A surface that mixes greasy side chains, acidic groups and exposed backbone poses a chemical problem: a binder must cover the nonpolar parts without leaving buried polar atoms short of partners. The site considered here, on the bacterial ribonuclease VapC, is such a surface, made mostly of helices and loops. The binder is a nanobody, with binding loops CDR1, CDR2 and CDR3. All structures and binding changes below are a computational model's predictions, not experimental observations.

Target sequence: MIVADASVVVDLLLGPGSEAGDTLAALLAHREVVCAPHLVDAEVGQALRRLAAMGDLSGTGATQMVRDLADVPILRYPHAGLLQRAFEFRANLSVYDGLYLALAEALEAPLLTGDAALSGVPGAKATVEVLATSS

Starting nanobody: QVQLVESGGGLVQAGGSLRLSCAASGFTLSLAVVYWYRQAPGKEREWVAAITPYRDKTRYADSVKGRFTISRDNAKNTVYLQMNSLKPEDTAVYYCNVKTIKTIRDKKTYWGQGTQVTVSA

Folding the sequences together gives this model.
């Protein structure tokens, strides 16, 4: 069981070429349970929108990856039960990022992220694995 | 115990075709990301193509798009690189490389011995 953030999920959708995407692809092939807060869907959608706007991804490609996201076997969790703990990290993280860390703590599972800022957060009890991303 | 064996290289005239094979023993390629790299004399090794175990998604270097196709045969535990419309600039030693959860976490790289591709004008 692992928690993945949007940076790792975006790289999975982009295909092979990054440590983050390759790791998540290998985990899914081994039938690892991949977890995230529901927020992951909006954050992936926003990242794909940005890539398309910058010309790094065609509009058709971005639309297909939005559809592909629905087929990624992610176990999604609601935010309300995580919010109080996520807010405790506010000195170091946005509440958005804090939700991923709070979920990883609640599940006693490692958090996979491309963002080094999520590692070493004071008071956090989850293992954080920082993986290189394509961006 | 992990071994990768590249084969299928050779001498071919420009415009010709070759199919390279990457056969694995000691692990299952259907669970790994498989890369093809090439290295020309005096140049750095560059990636060429990759295939992911997630829905068999592929990616190609711009220099080979439309000419090269990577594929996987899980029954034979083998990955192929079909190279069409070959050019002299495709001349290199071709290597396959695999990435698994273990190799990524251990920072280990498993390379085969390479197979020479030579494209004459």
């Amino acid at each position: 069981m692992i928690v993945a953030d949007a940076s790792v999920v975006v790289d999975l959708l982009l295909g092979p070429g990054s440590e983050a995407g390759d790791t998540l692809a290998a985990l899914l092939a081994h039938r690892e349970v991949v977890c995230a807060p529901h927020l992951v869907d909006a954050e992936v959608g926003q990242a794909l929108r940005r890539l398309a706007a910058m010309g790094d991804l065609s509009g058709t490609g971005a639309t297909q990856m939005v559809r592909d996201l629905a087929d990624v076997p992610i176990l999604r969790y609601p935010h309300a039960g995580l919010l109080q703990r996520a807010f405790e990290f506010r000195a170091n993280l946005s509440v958005y990022d804090g939700l991923y860390l709070a979920l990883a703590e609640a599940l006693e599972a490692p958090l996979l992220t491309g963002d080094a800022a999520l590692s070493g957060v004071p008071g956090a009890k989850a293992t954080v694995e920082v993986l290189a991303t394509s961006s | 115990q992990v071994q990768l064996v590249e084969s299928g290289g050779g001498l071919v005239q420009a415009g010709g075709s070759l199919r390279l094979s990457c056969a694995a023993s000691g692990f299952t390629l259907s669970l790994a990301v498989v890369y093809w790299y090439r290295q020309a004399p005096g140049k750095e090794r560059e990636w060429v193509a990759a295939i992911t175990p997630y829905r068999d998604k592929t990616r190609y270097a711009d220099s080979v798009k439309g000419r090269f196709t990577i594929s996987r045969d899980n029954a034979k535990n083998t990955v192929y690189l079909q190279m069409n419309s070959l050019k002299p600039e495709d001349t290199a030693v071709y290597y396959c490389n695999v990435k698994t959860i273990k190799t990524i976490r251990d920072k280990k790289t498993y390379w085969g011995q390479g197979t020479q591709v030579t494209v004459s004008a």

Numbering runs sequentially along each chain and follows no antibody scheme. Substituted residues always belong to the binder, and their contact partners to the target. Each variant is built on, and compared with, the working design, meaning the best so far.

We begin with Tyr35→Trp in CDR1. The tyrosine lies against the target's Gly17 and Asp22, hydrogen bonding to the backbone of the first and the side chain of the second. Modeling suggests that the binder loses much of its affinity. Tryptophan still touches Gly17 and bonds to Asp22, but the backbone bond is gone, and a new salt bridge from the binder's Lys99 to Asp22 does not compensate. An indole probably cannot reproduce the geometry of the tyrosine hydroxyl.

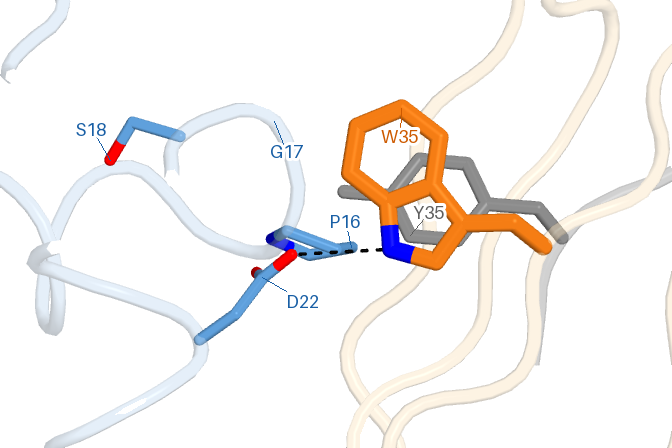
Tyr35→Trp near the target's Gly17 and Asp22, with the old side chain gray, the new one orange and target residues blue. These views use one predicted model apiece and draw its polar contacts as dashes; the discussion ignores those that don't recur across predictions.

Tyr35→Leu replaces the same link to Gly17 and Asp22 with an aliphatic side chain. Under this substitution, predicted binding is far worse. Leucine makes no lasting contact with the target, though the Lys99 bridge appears again. Together, these variants suggest that the position needs both reach and a precisely placed polar tip. Tyr35 stays.

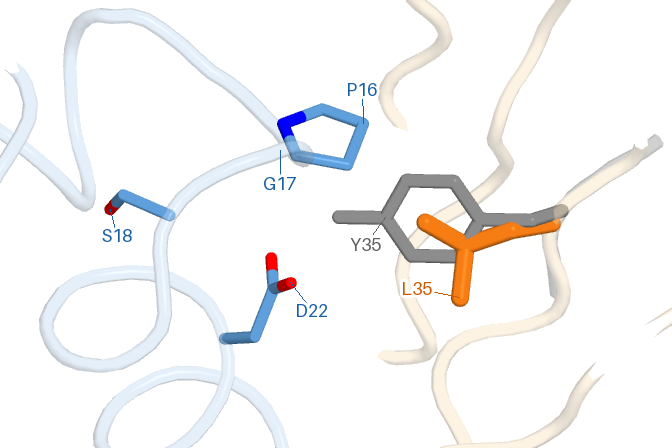
Tyr35→Leu with the target's Pro16, Gly17, Ser18 and Asp22.

Arg59→Phe changes a CDR2 residue that rests against the target's Pro16 and hydrogen bonds to its backbone. As a result, much of the computed affinity is lost. The ring covers Gly15 and Pro16 but cannot donate a hydrogen bond, and the binder's Lys57 also loses its bond to the backbone of Leu13. Nonpolar contact seems a poor exchange for backbone recognition here.

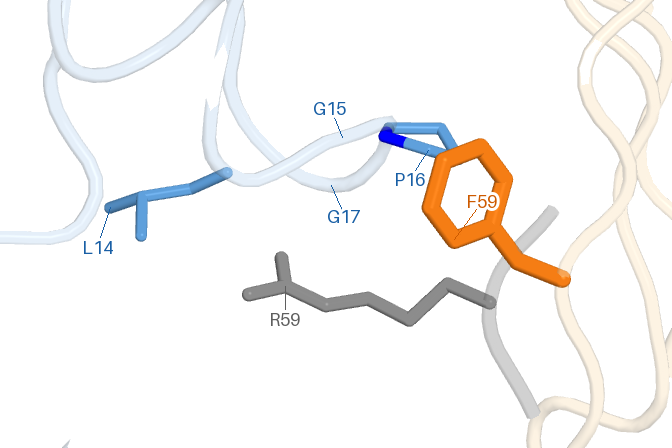
Arg59→Phe beside target residues Leu14 through Gly17.

Next comes Tyr54→Val/Ile104→Arg. In CDR2, Tyr54 meets the target's Leu12, Ala25 and Leu28; in CDR3, Ile104 touches Thr23. Here the prediction is that binding goes down. Valine reaches only Ala29, while arginine lies along Pro110 and Leu112 and forms a salt bridge with Glu129. The lost hydrophobic contacts may outweigh the new ion pair, although the substitutions cannot be judged separately.

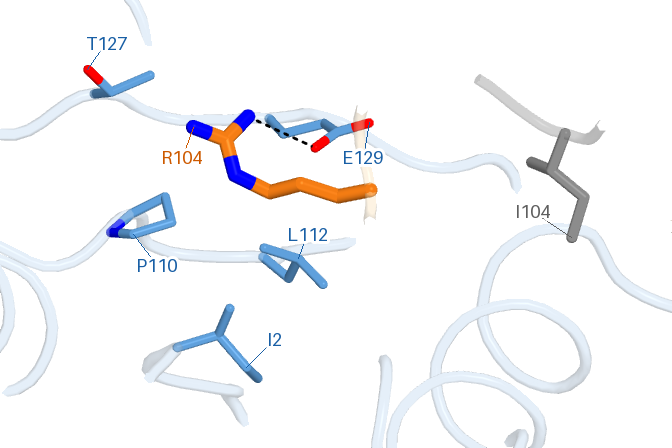
Ile104→Arg near the target's Pro110, Leu112 and Glu129, with the old binder overlaid on the new pose.

Arg59→Tyr returns to the arginine that grips the target's Pro16 and its backbone. In summary, the model predicts a large setback. It finds no reliable way to place this variant, so its contacts cannot be interpreted. With both aromatic replacements faring poorly, the flexible, hydrogen-donating arginine appears better suited to this loop, and it remains.

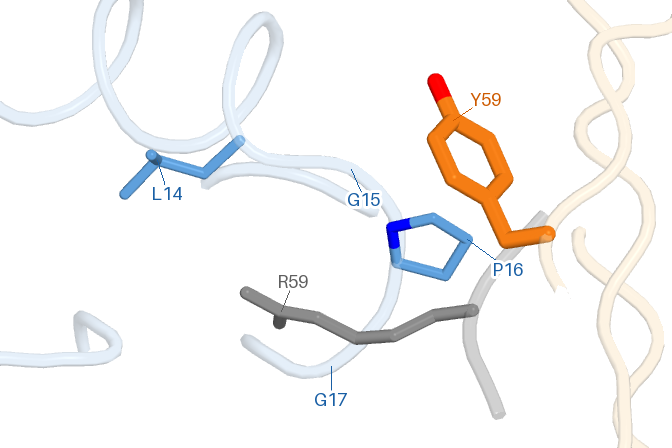
Arg59→Tyr with target residues Leu14 through Gly17.

Lys102→Pro alters a CDR3 residue that has no stable contact with the target. Modeling suggests that the binder gains affinity. Proline settles against the target's His30, and its neighbors rearrange: Ile101 trades His30 for Thr23, Ile104 moves from Thr23 to Leu112, and Lys99 forms a salt bridge with Asp22. Because proline restricts the backbone, it may hold the loop in a shape that fits. This variant becomes the working design.

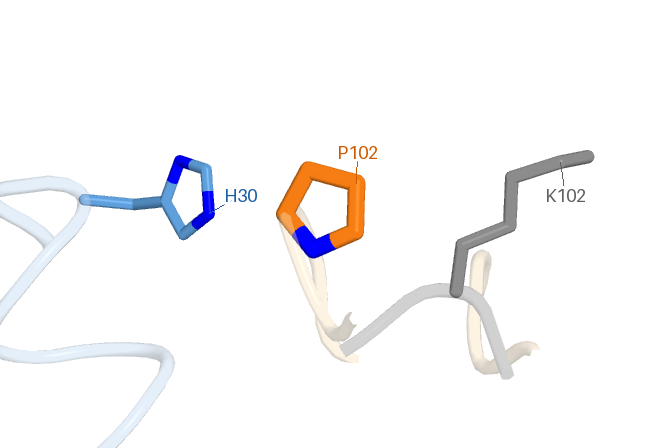
Lys102→Pro beside the target's His30, with the old binder overlaid on the new pose.

Arg105→Trp replaces a CDR3 arginine that now pairs with the target's Glu129. Under this substitution, predicted binding is essentially unaffected. Tryptophan leans on Pro110 instead, and the binder's Lys57 gains a salt bridge with Asp68. Either the gains offset the loss or the original bridge contributes little. The working design keeps Arg105.

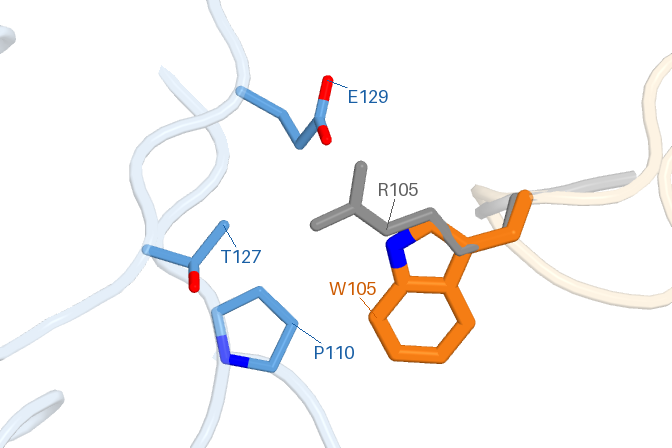
Arg105→Trp with the target's Pro110, Thr127 and Glu129.

Consider Leu31→Gln/Ile101→Leu. Leu31, in CDR1, touches the target's Ala29 and His30, while Ile101 touches Thr23 and Ala26. As a result of the pair, modeled affinity falls sharply. Yet glutamine adds hydrogen bonds to the Ala29 backbone and His30, while Leu101 reaches Leu27 and bonds to His30 through its backbone. Elsewhere, Asp22 loses its packing with Tyr35 and its bridge to Lys99. These contacts do not readily explain so large a drop, though the cost of stripping water from glutamine may contribute.

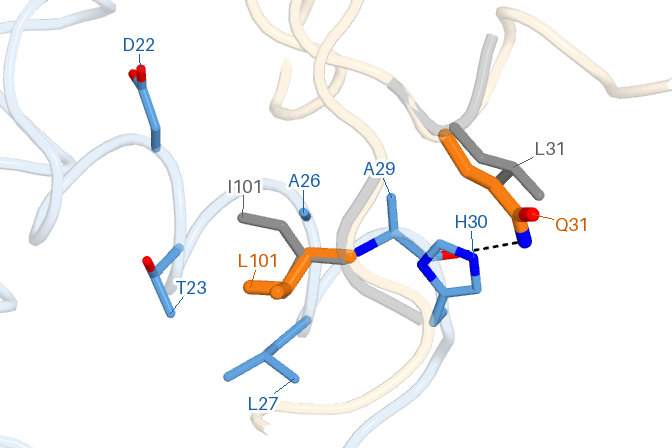
Leu31→Gln/Ile101→Leu along the target helix bearing Thr23, Ala26, Ala29 and His30.

In Thr52→Ser/Thr100→Asp, the CDR2 threonine touches the target's Pro16, and the CDR3 threonine has no regular partner. The computed call is that binding goes up. Serine keeps the Pro16 contact, and aspartate hydrogen bonds to His30. The binder's Tyr54 exchanges Leu28 for Leu13 and Val72, while Arg55 adds a salt bridge with Asp68. The smaller serine may let CDR2 settle as aspartate secures CDR3, but neither can be credited alone. Both enter the working design.

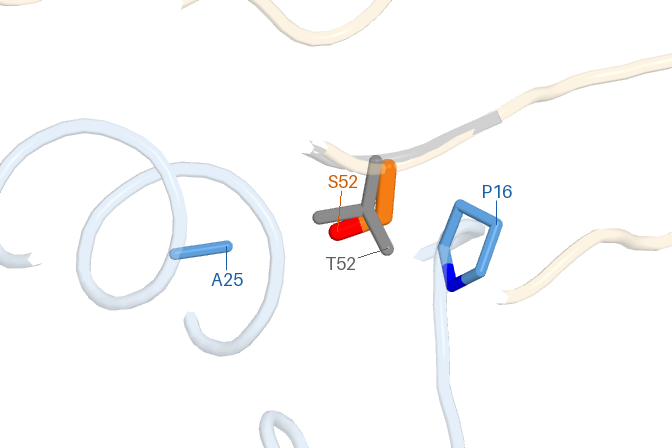
Thr52→Ser with the target's Pro16 and Ala25.

Ile51→Gln/Pro102→Thr changes a CDR2 residue that only grazes the target's Pro16, along with the proline against His30. The predicted verdict is a setback. Glutamine remains marginal, and threonine still touches His30. However, Asp100 loses its bond to that histidine, although the Ile101 backbone gains one, and Tyr54 leaves Leu13 and Val72. A looser CDR3 is one possible cause; disturbance of CDR2 by the glutamine is another.

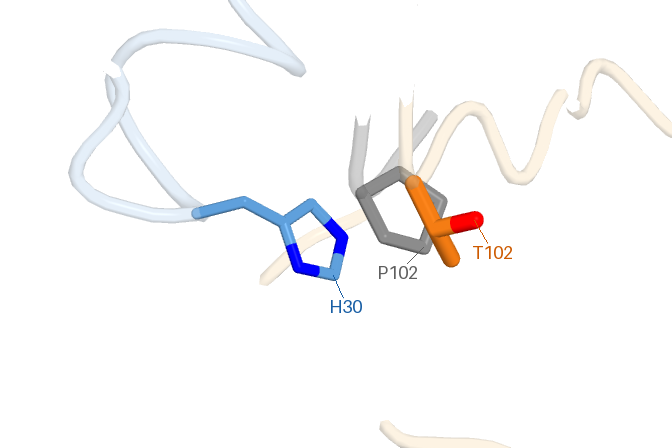
Pro102→Thr beside the target's His30.

Ile101→Val shortens a side chain now lying against the target's Thr23, Ala26 and Leu27. Modeling suggests that the binder retains its affinity. Valine covers the same residues, so a smaller branched group seems sufficient. The bridge from Lys99 to Asp22 disappears, which argues that it is not essential. Ile101 is kept.

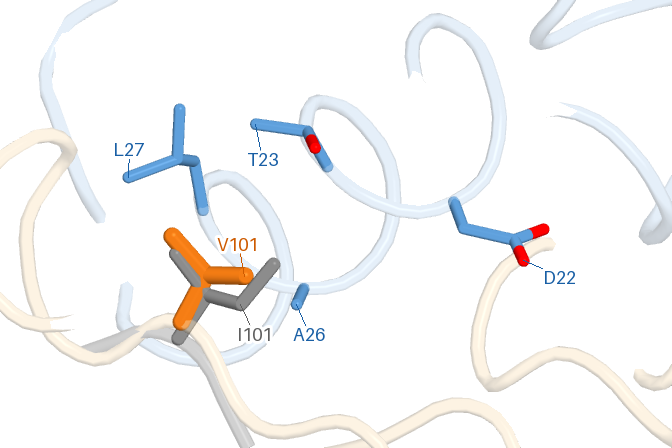
Ile101→Val with the target's Asp22, Thr23, Ala26 and Leu27.

Pro102→Glu/Ile104→Val involves the proline at the target's His30 and the isoleucine that now spans Leu112 and Glu129. Under these substitutions, binding is expected to be worse. Glutamate finds no lasting partner, valine falls back to Thr23, and Lys99 parts from Asp22. This partly reverses the rearrangement that came with proline, consistent with a role in shaping the loop, though valine's shorter reach may also matter.

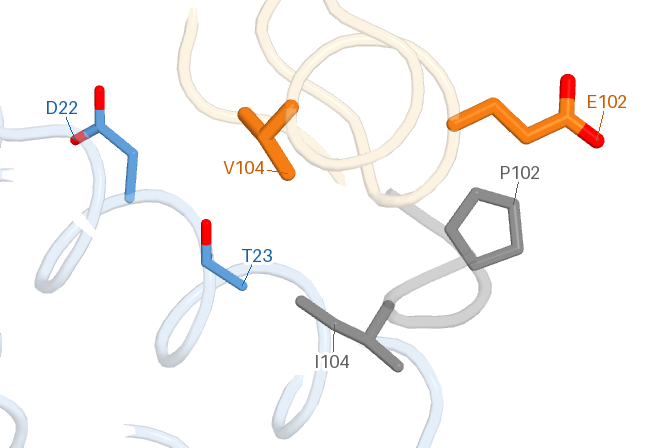
Pro102→Glu/Ile104→Val with the target's Asp22 and Thr23, the old binder overlaid on the new pose.

Asp100→Glu/Ile104→Asp lengthens the acid bonded to the target's His30 and puts another acid where isoleucine meets Leu112 and Glu129. As a result, predicted affinity is lost. Neither new side chain engages the target consistently; Ile101 also leaves Leu27, and Tyr35 and Lys99 lose contacts with Asp22. Glutamate may be too long for the histidine bond, and aspartate is a poor chemical match for a leucine and a like-charged glutamate.

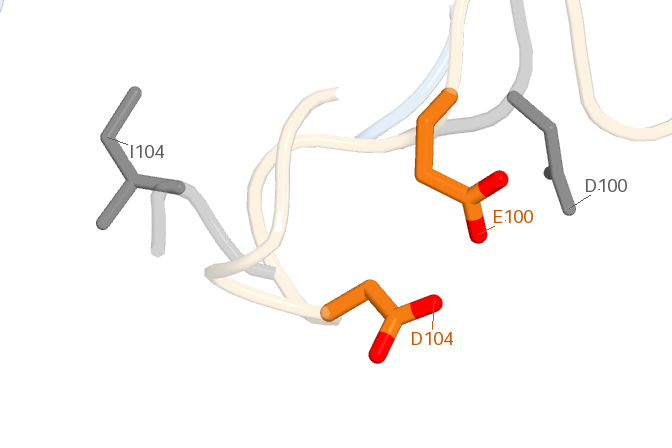
Asp100→Glu/Ile104→Asp, with the old binder overlaid on the new pose and no target residue near enough to draw.

Lys99→Arg exchanges the CDR3 residue paired with the target's Asp22 for another base. The model's call is that binding stays flat. Arginine makes the same salt bridge, so either positive group appears to serve. Lys99 stays in the working design.

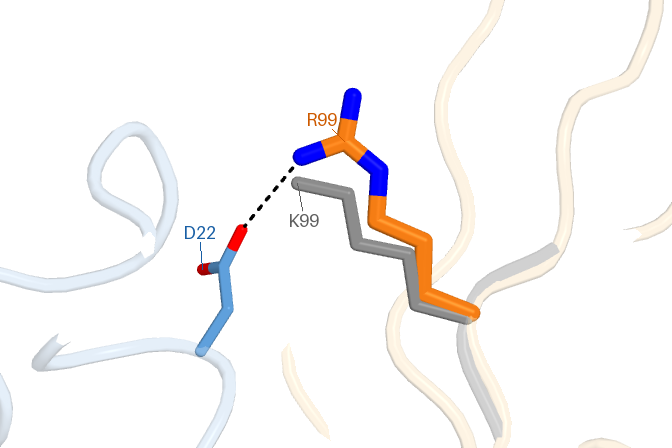
Lys99→Arg beside the target's Asp22.

Ala50→Val/Ile104→Leu makes conservative changes at the CDR2 contact with the target's Pro16 and the CDR3 contact with Leu112 and Glu129. In summary, the predicted change is neutral. Valine still meets Pro16, and leucine adds Pro110 to the isoleucine's partners. The binder's Lys107 switches from Glu19 to Glu129, while Arg59 and Tyr35 lose packing against Pro16 and Asp22, respectively. Small gains and losses plausibly cancel, and the pair is not carried forward.

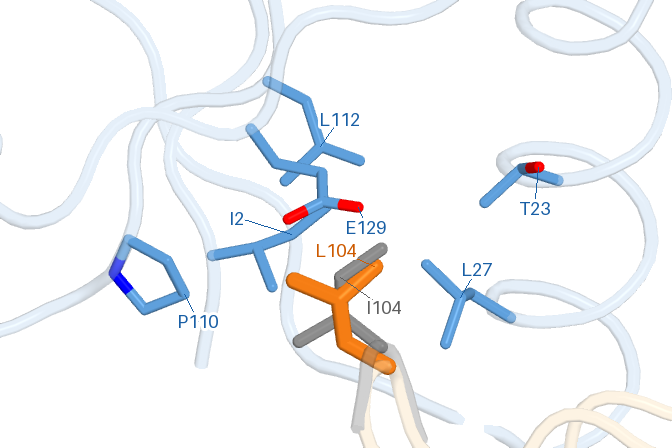
Ile104→Leu among target residues including Pro110, Leu112 and Glu129.

Now take Ser52→Leu/Tyr54→Thr. The serine touches the target's Pro16, and the tyrosine sits among Leu12, Leu13, Ala25 and Val72. Modeling suggests a large loss of affinity. Leucine contacts Gly15, Pro16, Asp22 and Ala25, but threonine merely brushes Ala29. Tyr35 loses its bond to the Gly17 backbone, and the bridges from Arg55 to Asp68 and Lys99 to Asp22 break. Leucine may wedge the surfaces apart while threonine leaves the hydrophobic patch uncovered.

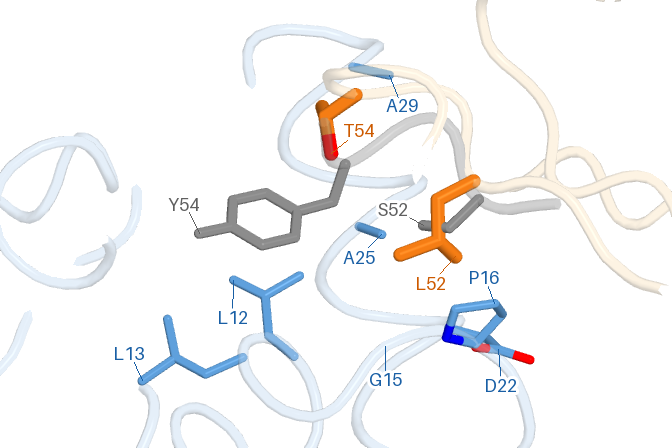
Ser52→Leu/Tyr54→Thr with target residues including Leu12, Leu13, Pro16 and Ala25.

Thr103→Ser removes a methyl group from a CDR3 residue at the fringe of the target's Leu27 and Glu32. Under this substitution, computed binding is about the same. Serine is equally peripheral, and Lys99 lies a little more snugly against Asp22. The methyl probably contributes little, and the working design is unchanged.

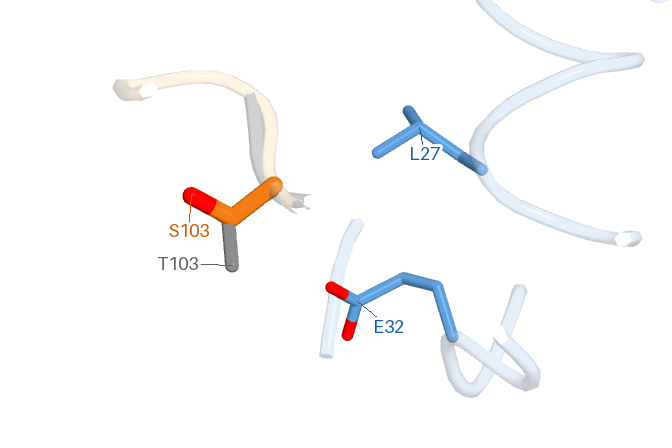
Thr103→Ser with the target's Leu27 and Glu32.

Tyr54→Leu/Arg105→Lys replaces the ring among the target's Leu12, Leu13, Ala25 and Val72, together with an arginine that now only skims Thr127. As a result, modeled affinity declines. Leucine holds only Leu12, lysine scarcely reaches Glu129, and Arg59 loses a hydrogen bond it had been making to the Leu14 backbone. Since position 105 tolerated even tryptophan, the missing aromatic ring is the likelier cause.

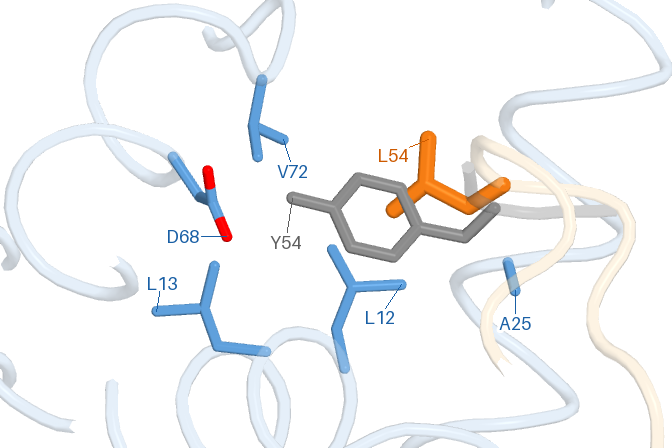
Tyr54→Leu with the target's Leu12, Leu13, Ala25, Asp68 and Val72.

The best design overall carries Thr52→Ser/Thr100→Asp/Lys102→Pro. It is predicted to bind far better than the starting nanobody, and its interface is modeled with confidence.

Final nanobody: QVQLVESGGGLVQAGGSLRLSCAASGFTLSLAVVYWYRQAPGKEREWVAAISPYRDKTRYADSVKGRFTISRDNAKNTVYLQMNSLKPEDTAVYYCNVKDIPTIRDKKTYWGQGTQVTVSA

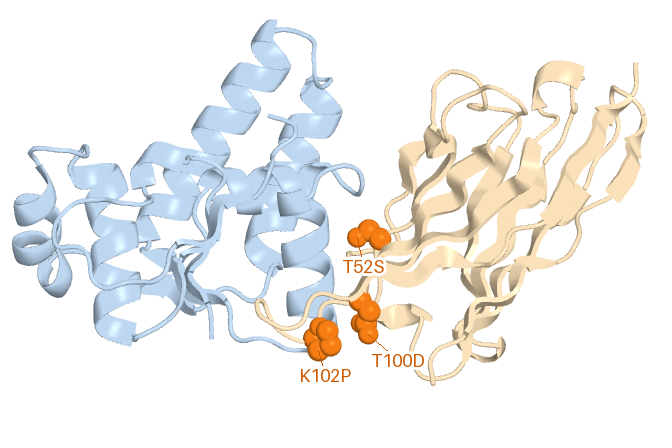
The final complex, with the target pale blue, the binder pale orange and the side chains that differ from the start as orange spheres.

What, then, does this target want? The predictions favor hydrogen bonds to its exposed backbone from Leu13 to Gly17, supplied by the binder's Tyr35, Lys57 and Arg59, with Tyr35 also bonding to Asp22. Tryptophan or leucine at 35 and aromatic rings at 59 are strongly disfavored. Over the target's Leu12, Leu13, Ala25 and Val72, the predictions favor tyrosine at binder position 54 with a small neighbor at 52, although this evidence comes from paired substitutions.

Around the target's His30, they favor proline at binder position 102, accompanied by aspartate at 100 and leucine at 31. Isoleucine or valine suits position 101, and isoleucine or leucine suits 104, while positions 103 and 105 appear tolerant. The binder's Arg55, Lys99 and Lys107 complement the target's acids, but an extra salt bridge or hydrogen bond does not guarantee better predicted binding. The changes to avoid are those that give up backbone bonds, shrink the aromatic side chain at 54, or put into CDR3 an acid that has no partner.